Client: The target is a putative 3-methyladenine DNA glycosylase, with this sequence: MAKRLGRRILSQPAVILAPQLLGKLLCRRTGQGILKYRIMETECYYGEEDTACHASKGKTQRTKVLYEKGGTSYVYLCYGMHCLFNVVSGKEGHPEAVLIRGVTGYNGPGKLTRAMKIDRSLNGEDMAGSRELWLEDDGCRPLYVTAKRVGIDYATEEYRDILWRFIVDDGRYKPAK

The starting minibinder is: MKRHGLNKKEDKLYKKLLKLLRKQDKEEEEEEDDDDDDDESYPSAAEVFENFVEVNKGINYRQLMILYKIIEEFLQ

A model of the two together, with the target as the first chain:
């Protein structure tokens, strides 16, 4: 019934993958069992040309994961407090990713990673084959709305204004921002 | 003619991008026909793009050009 997302799907452009991930199950193996939460909110970050993307400042120790093959997890610590989880997308060598901003029950990117025990030890994990962190499709195809990405006032107008945030529209999920 | 709230120039670019995505989706589908799948539950890239434009009523020519360049680069 549920079908694991593989390399082909996860290597699509972030602008295609981001809305596709809405309704998919984010799966995390823990010592107490497998946690599965439905993705409700995503954001697309595209490459070095996207002034909101970490890669716009070039390839660094932090951003080198973004250049990995599609399906690689990119987990970084924000403000010294919150891990933020991204799915690297696109072709290897081209830095782009989908940020997971919310799942059922947890409408913040730091809230969901804490609830799912996702931290930097999973940075660089290959989700196409990982036994620790992966995505599943059980056929859920939710309606969604678009919005501007969050926390990118520093980006140029073109990338600040583009609606690359995707939010499930089911009358119950409420994004934090 | 306005489709999805697009002016003539935007609509032309939208149709060009959609045709490109549909061609790629068909090629991928043909490569997988040997495995006898009954139904693909994934929306195609073209379907995702169509829905994105439908939902994003304020999309303009520059934004469509960004999407076109992203897809064109990916497919090459």
């Amino acid at each position: 019934m549920a079908k694991r997302l593989g390399r082909r799907i996860l290597s699509q452009p972030a602008v295609i993958l981001a809305p596709q991930l809405l309704g998919k199950l984010l799966c995390r193996r823990t010592g107490q069992g497998i946690l599965k939460y439905r993705i409700m909110e995503t954001e697309c970050y595209y490459g070095e040309e996207d002034t909101a993307c970490h890669a716009s400042k070039g390839k660094t120790q932090r951003t080198k994961v973004l250049y990995e093959k599609g399906g690689t997890s990119y987990v970084y610590l924000c403000y010294g407090m919150h891990c933020l989880f991204n799915v690297v997308s696109g072709k290897e060598g081209h830095p782009e990713a989908v940020l997971i901003r919310g799942v059922t029950g947890y409408n913040g990117p730091g809230k969901l990673t804490r609830a799912m025990k996702i931290d930097r030890s999973l940075n660089g994990e290959d989700m196409a084959g990982s036994r620790e962190l992966w995505l599943e499709d059980d056929g859920c195809r939710p309606l969604y709305v678009t919005a501007k990405r969050v926390g990118i006032d520093y980006a140029t107008e073109e990338y600040r204004d583009i609606l690359w945030r995707f939010i499930v529209d089911d009358g119950r999920y409420k994004p934090a921002k | 003619m306005k489709r999805h709230g697009l002016n003539k120039k935007e609509d032309k670019l939208y149709k060009k991008l959609l045709k490109l995505l549909r061609k790629q989706d068909k090629e991928e589908e043909e490569e997988e026909d040997d495995d006898d799948d009954d139904d693909e539950s994934y929306p195609s890239a073209a379907e995702v793009f169509e829905n994105f434009v439908e939902v994003n009523k304020g999309i303009n020519y520059r934004q469509l050009m960004i999407l076109y360049k992203i897809i064109e680069e990916f497919l090459q």

Consultant: Every structure and outcome here comes from a prediction model, and no binding has been measured.

Client: What does Ile70Val do in the binder?

Consultant: It is expected to hurt. Ile70, in the binder's fourth helix, rests against the target's Tyr46 and Trp164. Valine is a methylene shorter and may reach these rings less well, though the variant has no reliable pose to check that against.

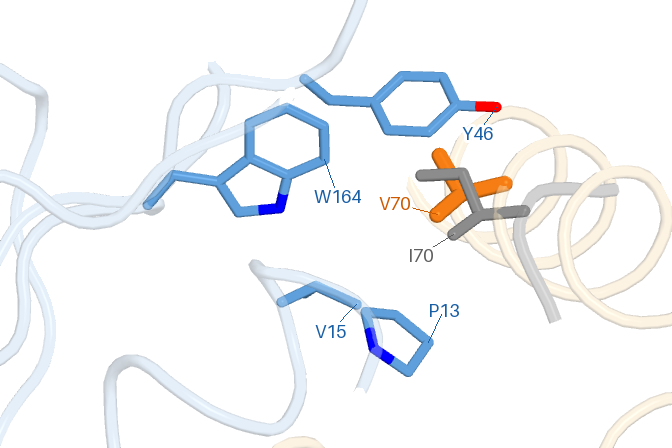
Ile70Val near target Tyr46 and Trp164, with the old side chain gray, the new one orange and target residues blue. Each close-up shows one of several predicted models, with close polar atoms joined by dashes; a bond that most other predictions lack is treated as absent in the text.

Client: And Phe74Met, in the same helix?

Consultant: That makes a far poorer predicted binder, with uncertain placement. Phe74 lies against the target's Ser11, Gln12, Pro13 and Lys91, and its backbone hydrogen-bonds to Lys91. Methionine is also hydrophobic, but a flexible chain probably cannot replace a flat ring across this surface.

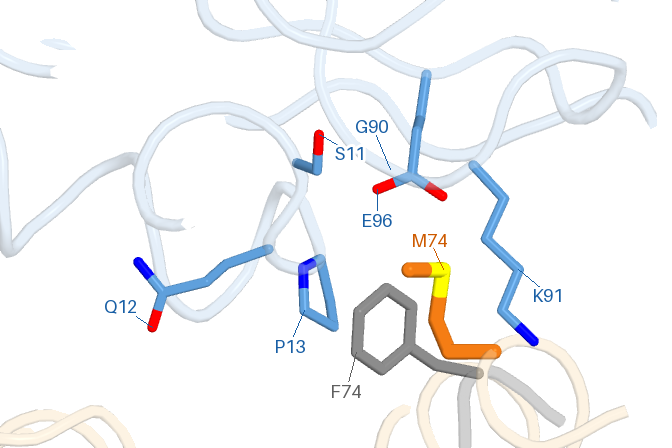
Phe74Met beside target Ser11, Gln12, Pro13 and Lys91.

Client: What about Phe52Ala, Arg62Asp and Glu73Arg together?

Consultant: The combination is expected to hurt. In the starting design, Phe52 covers the target's Thr146 and Phe166, Arg62 forms a salt bridge with target Glu158, and Glu73 hydrogen-bonds to target Tyr46. Removing a ring and reversing two charges could disturb all of these, but no dependable pose emerges, and no single edit can be blamed.

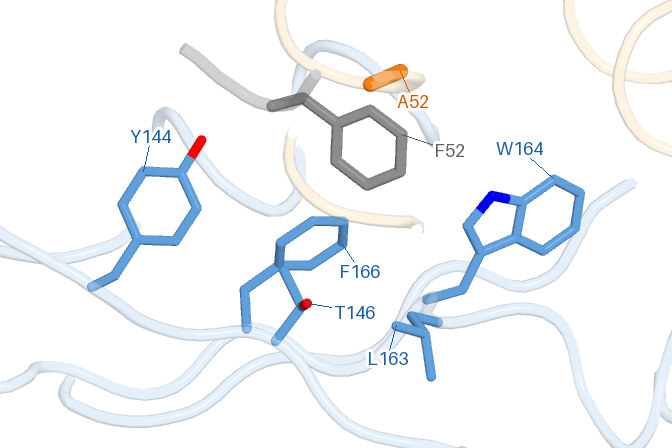
Phe52Ala near target Thr146, Trp164 and Phe166.

Client: How does Glu73Asp fare alone?

Consultant: Predicted binding is about the same. The shorter acid only grazes the target's Tyr46, giving up the hydrogen bond, and binder Ile71 loses contact with target Ile16. Neither interaction seems essential, and the starting design remains the current lead.

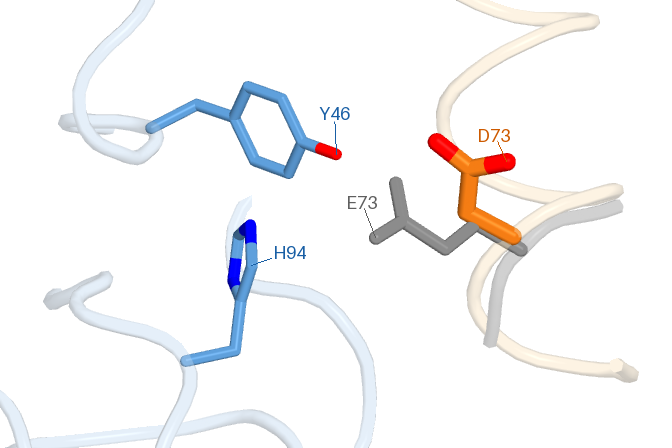
Glu73Asp with target Tyr46 and His94.

Client: What happens with Tyr42Phe?

Consultant: It is expected to help, and this variant becomes the current lead. Tyr42 sits in a binder loop, against the target's Leu5, Ile9, Lys24 and Asp137. Phenylalanine keeps those neighbors and adds target Gln20. Burying a hydroxyl is costly without a hydrogen-bond partner, so the plain ring may settle more easily into this partly hydrophobic site.

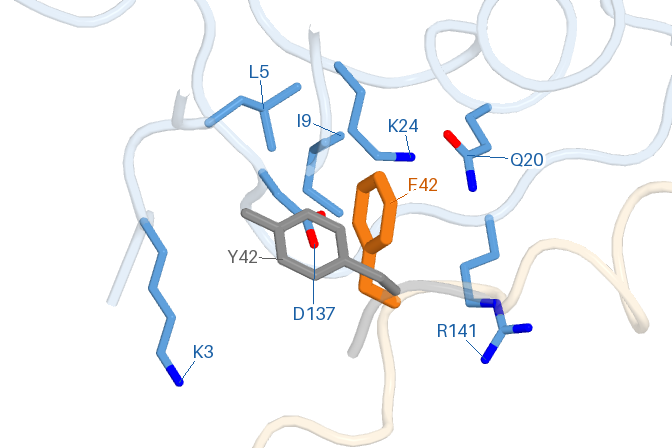
Tyr42Phe among target Leu5, Ile9, Gln20, Lys24 and Asp137.

Client: Would Glu40Met change anything in that loop?

Consultant: Hardly, as far as predicted binding goes. Glu40 has no lasting contact with the target, whereas methionine leans on its Lys3 and Asp137. Meanwhile, binder Ile71 comes away from target Ile16. The new contacts bring no net benefit, so Glu40 stays.

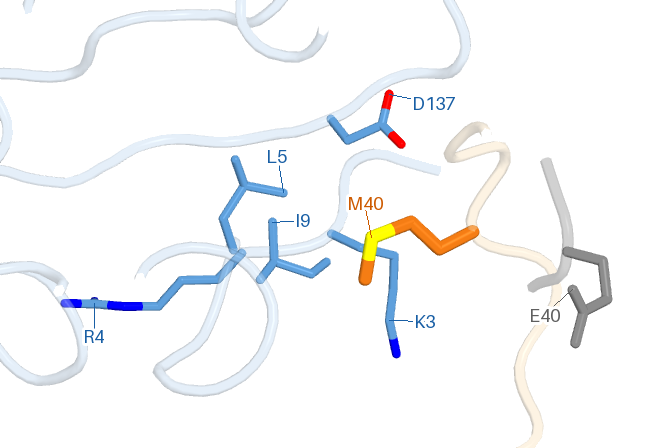
Glu40Met near target Lys3 and Asp137, with the old binder overlaid on the new pose.

Client: Back at position 70, what about Ile70Phe?

Consultant: This is a much poorer predicted binder, and the model cannot place it with confidence. An aromatic ring might seem a natural partner for the target's Tyr46 and Trp164, but it is bulkier than isoleucine. Since valine also falls short, I infer that the site is selective about size and shape.

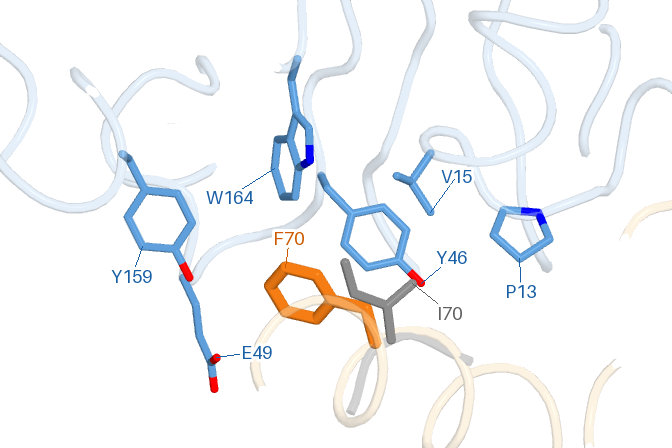
Ile70Phe beside target Tyr46, Tyr159 and Trp164.

Client: And Ser41Gln?

Consultant: Expect it to hurt predicted binding. This loop residue hydrogen-bonds through its backbone to the target's Arg141, and glutamine preserves that bond, so the contacts do not explain the decline.

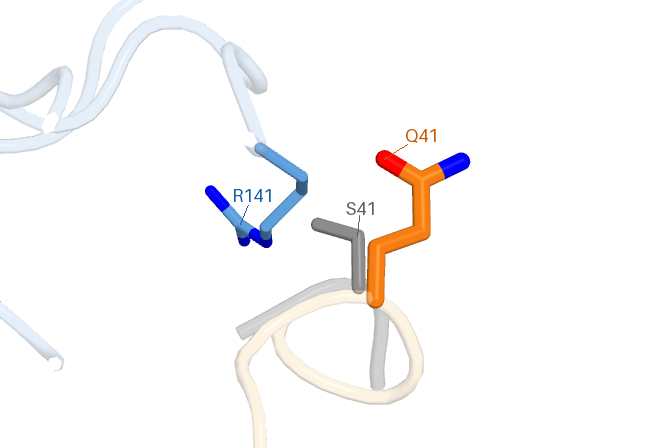
Ser41Gln next to target Arg141.

Client: What does Asp39Glu do?

Consultant: It leaves predicted binding essentially unchanged and is not kept. Asp39, in the same loop, only brushes the target's Lys3, and glutamate finds no steady partner. The contact between binder Ile71 and target Ile16 also drops out, again with little apparent cost.

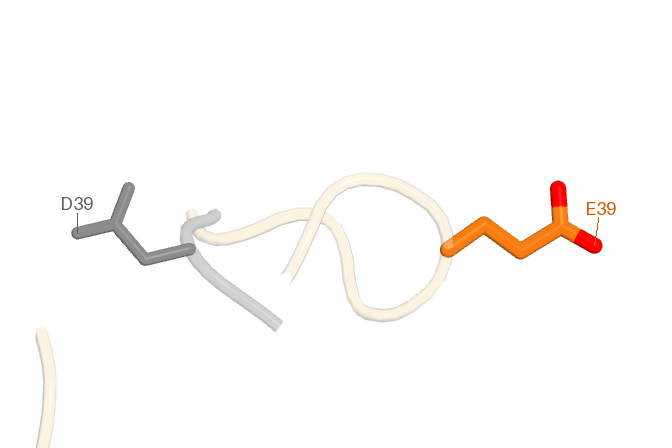
Asp39Glu, with the old binder overlaid on the new pose and no target residue close enough to draw.

Client: How about combining Val55Leu, Asn56Glu and Leu67Gln?

Consultant: Together they are expected to hurt badly, leaving the pose unresolved. In the current lead, Val55 in the third helix meets the target's Tyr144 and Val145, the adjoining Asn56 touches target Leu163, and Leu67 in the fourth helix touches target Val15. Added bulk, charge or polarity could each disrupt these largely hydrophobic contacts, but their effects cannot be separated.

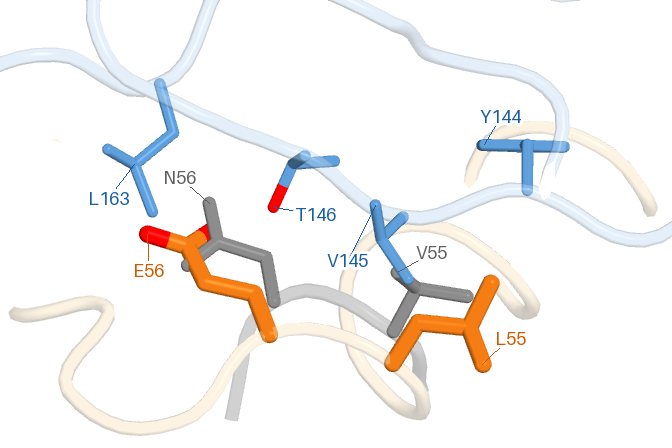
Val55Leu and Asn56Glu near target Tyr144, Val145 and Leu163.

Client: What is the prediction for Val48Phe?

Consultant: A far poorer binder, with no trustworthy pose. Val48, in the third helix, nestles against the target's Ile16, Pro19 and Gln20. Where two helices meet this closely, there is probably no room for a benzyl group.

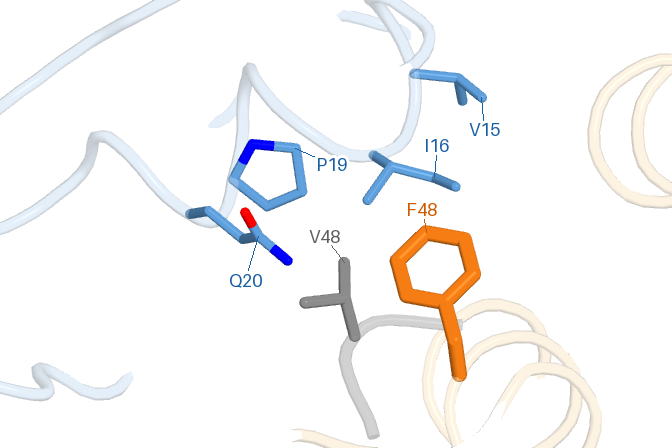
Val48Phe against target Ile16, Pro19 and Gln20.

Client: And Ile70Thr?

Consultant: That edit is expected to hurt severely, and the binding position becomes uncertain. Threonine branches like isoleucine, but it is shorter and brings a hydroxyl toward the target's Tyr46 and Trp164. Taken with valine and phenylalanine, this suggests the site needs both isoleucine's shape and its nonpolar character.

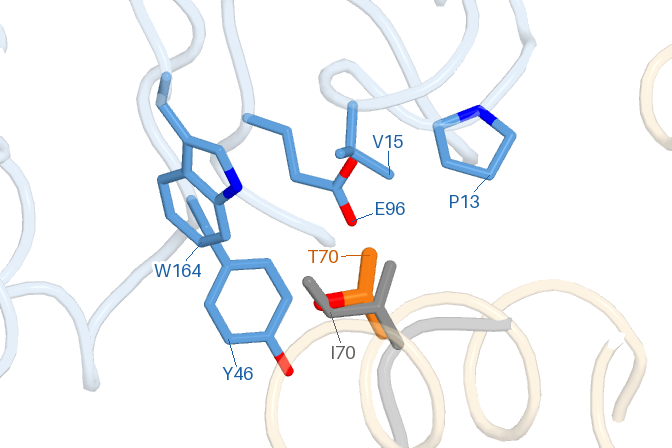
Ile70Thr near target Val15, Tyr46 and Trp164.

Client: What follows from Arg62Asn?

Consultant: No real change in predicted binding, so Arg62 stays. Although it forms a salt bridge with the target's Glu158 in the starting design, this fourth-helix arginine only skims that residue in the current lead. Asparagine makes no consistent contact, but there seems to be little to lose.

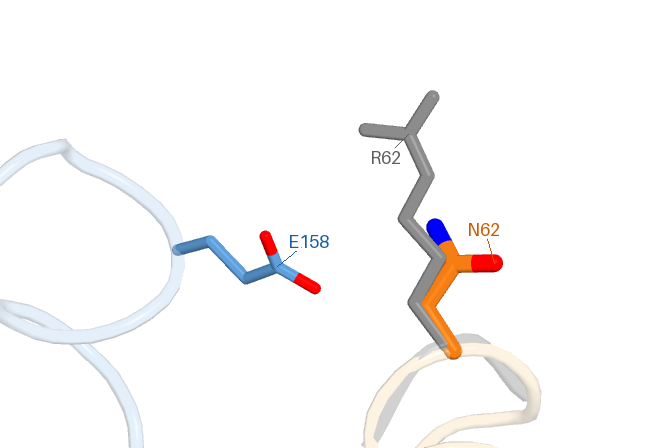
Arg62Asn with target Glu158.

Client: Now take Glu32Asp, Phe42Tyr and Ser44Arg together.

Consultant: The result is a much poorer predicted binder, without a credible pose. Glu32 pairs with the target's Arg8, which a shorter acid may struggle to reach. Ser44 lightly touches target Gln20, where arginine adds bulk and charge. Tyrosine restores the less favored ring beside target Leu5 and Ile9, but the starting design tolerates it, so that reversal probably is not the whole explanation.

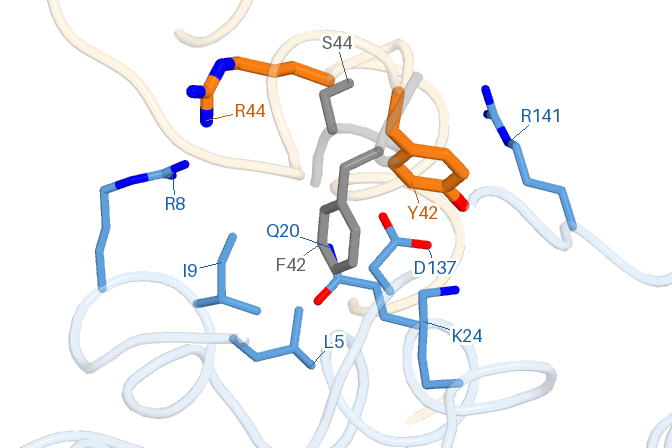
Phe42Tyr and Ser44Arg near target Leu5, Ile9 and Gln20, with the variant overlaid on the earlier design's pose.

Client: What about Ile66Trp?

Consultant: It is expected to hurt a great deal. Ile66, a helical turn from Ile70, fits among the target's Glu158, Tyr159, Ile162 and Trp164. The large indole plausibly overfills that space, although the variant's placement is too uncertain to show a clash.

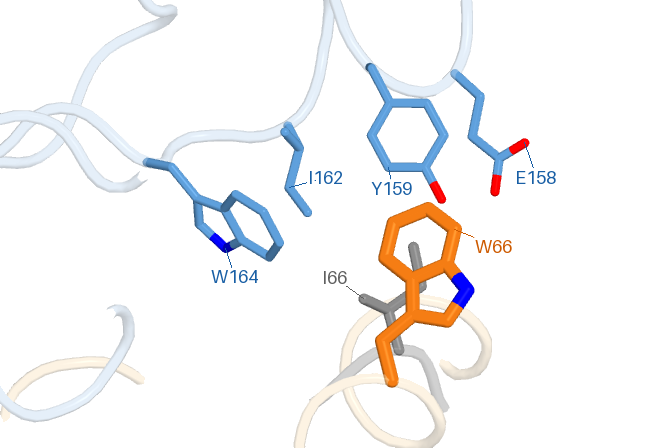
Ile66Trp among target Glu158, Tyr159, Ile162 and Trp164.

Client: And Asp39Glu with Glu40Arg and Pro43Lys?

Consultant: This variant is a far poorer predicted binder, with no settled pose. Asp39Glu alone is neutral, which points toward the other edits or the combination. Glu40 has no regular target partner, but Pro43 rests on the target's Arg141 and hydrogen-bonds through its backbone to target Gln20. Losing proline may loosen the loop, and the new positive charges could repel target Lys3 and Arg141.

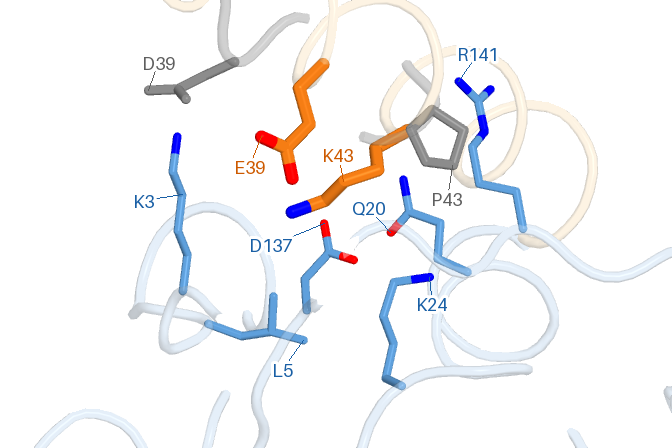
Pro43Lys and Asp39Glu near target Lys3, Gln20 and Arg141, with the variant overlaid on the earlier design's pose.

Client: What does Glu28Leu do?

Consultant: It gives a better predicted binder, which takes over as the current lead. Glu28, in the first helix, has a salt bridge with the target's Arg8, and leucine packs against that arginine instead. Exposed salt bridges often contribute little, while arginine's long side chain offers a useful packing surface. Binder Pro43 also gains packing with target Gln20, and binder Phe52 with target Trp164, so the benefit may not be purely local.

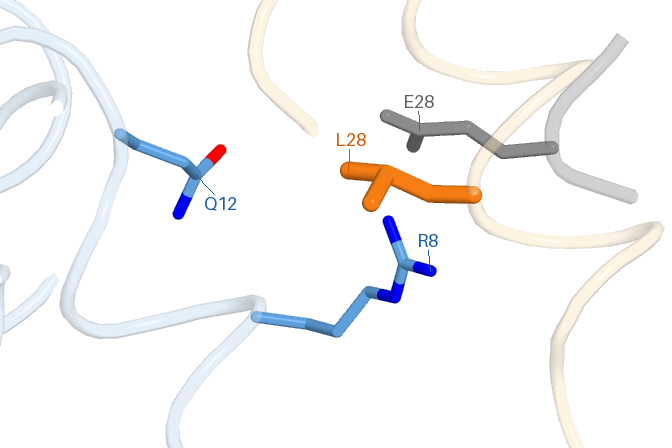
Glu28Leu beside target Arg8 and Gln12.

Client: How do Asp36Glu, Val48Thr and Phe52Ile fare together?

Consultant: They are expected to help, and all three carry forward. Thr48 keeps valine's contacts with the target's Ile16, Pro19 and Gln20 and adds a hydrogen bond to Gln20, supplying polarity with little change in size. Ile52 stays on target Phe166 but trades Thr146 and Trp164 for Pro19. Glu36, in the second helix, loses aspartate's salt bridge to target Lys3.

Elsewhere, binder Glu32 gains packing on target Arg8, while binder Asp39 approaches the like-charged target Asp137. Binder Pro43 loses its packing on target Gln20, and binder Glu47 its salt bridge to target Arg141. The new hydrogen bond is a plausible contributor, but no variant isolates any of these edits.

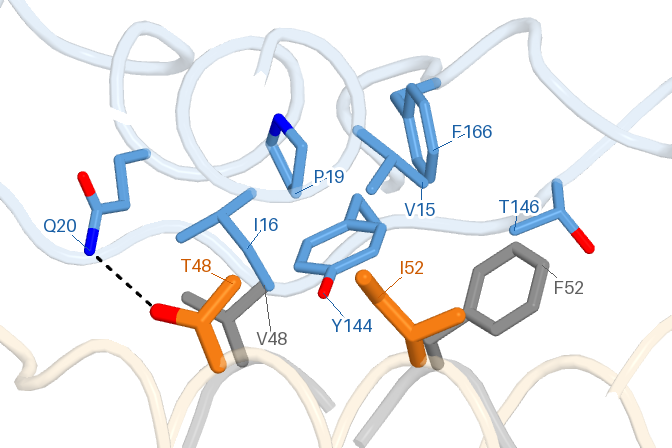
Val48Thr and Phe52Ile near target Ile16, Pro19, Gln20 and Phe166.

Client: Which design is best overall?

Consultant: That last variant, carrying Glu28Leu, Asp36Glu, Tyr42Phe, Val48Thr and Phe52Ile. It is a far better predicted binder than the starting design, with a confidently modelled interface. Its sequence is: MKRHGLNKKEDKLYKKLLKLLRKQDKELEEEEDDDEDDDESFPSAAETFENIVEVNKGINYRQLMILYKIIEEFLQ

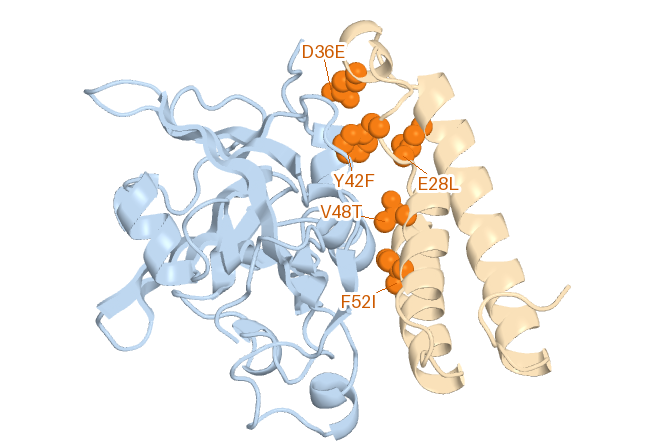
The final complex, with the target pale blue, the binder pale orange and side chains that differ from the start as orange spheres.

Client: So what does this target want from a binder?

Consultant: The predictions favor closely fitted hydrophobic side chains. In the binder's fourth helix, that means isoleucine at 66 and 70 around the target's Trp164, and phenylalanine at 74 over target Pro13 and Lys91. In the loop, they favor phenylalanine at 42 against target Leu5 and Ile9, flanked by Ser41 and Pro43, whose backbones bond to the target. Leucine at 28 suits target Arg8. Position 48 appears to need a small branched residue, and threonine there with isoleucine at 52 is supported as part of a combination.

Binder positions 39, 40, 62 and 73 tolerate the edits made singly, and a salt bridge or an extra contact does not guarantee a predicted gain. The predictions argue against large rings at 48, 66 and 70, a smaller or polar residue at 70, methionine at 74 and glutamine at 41.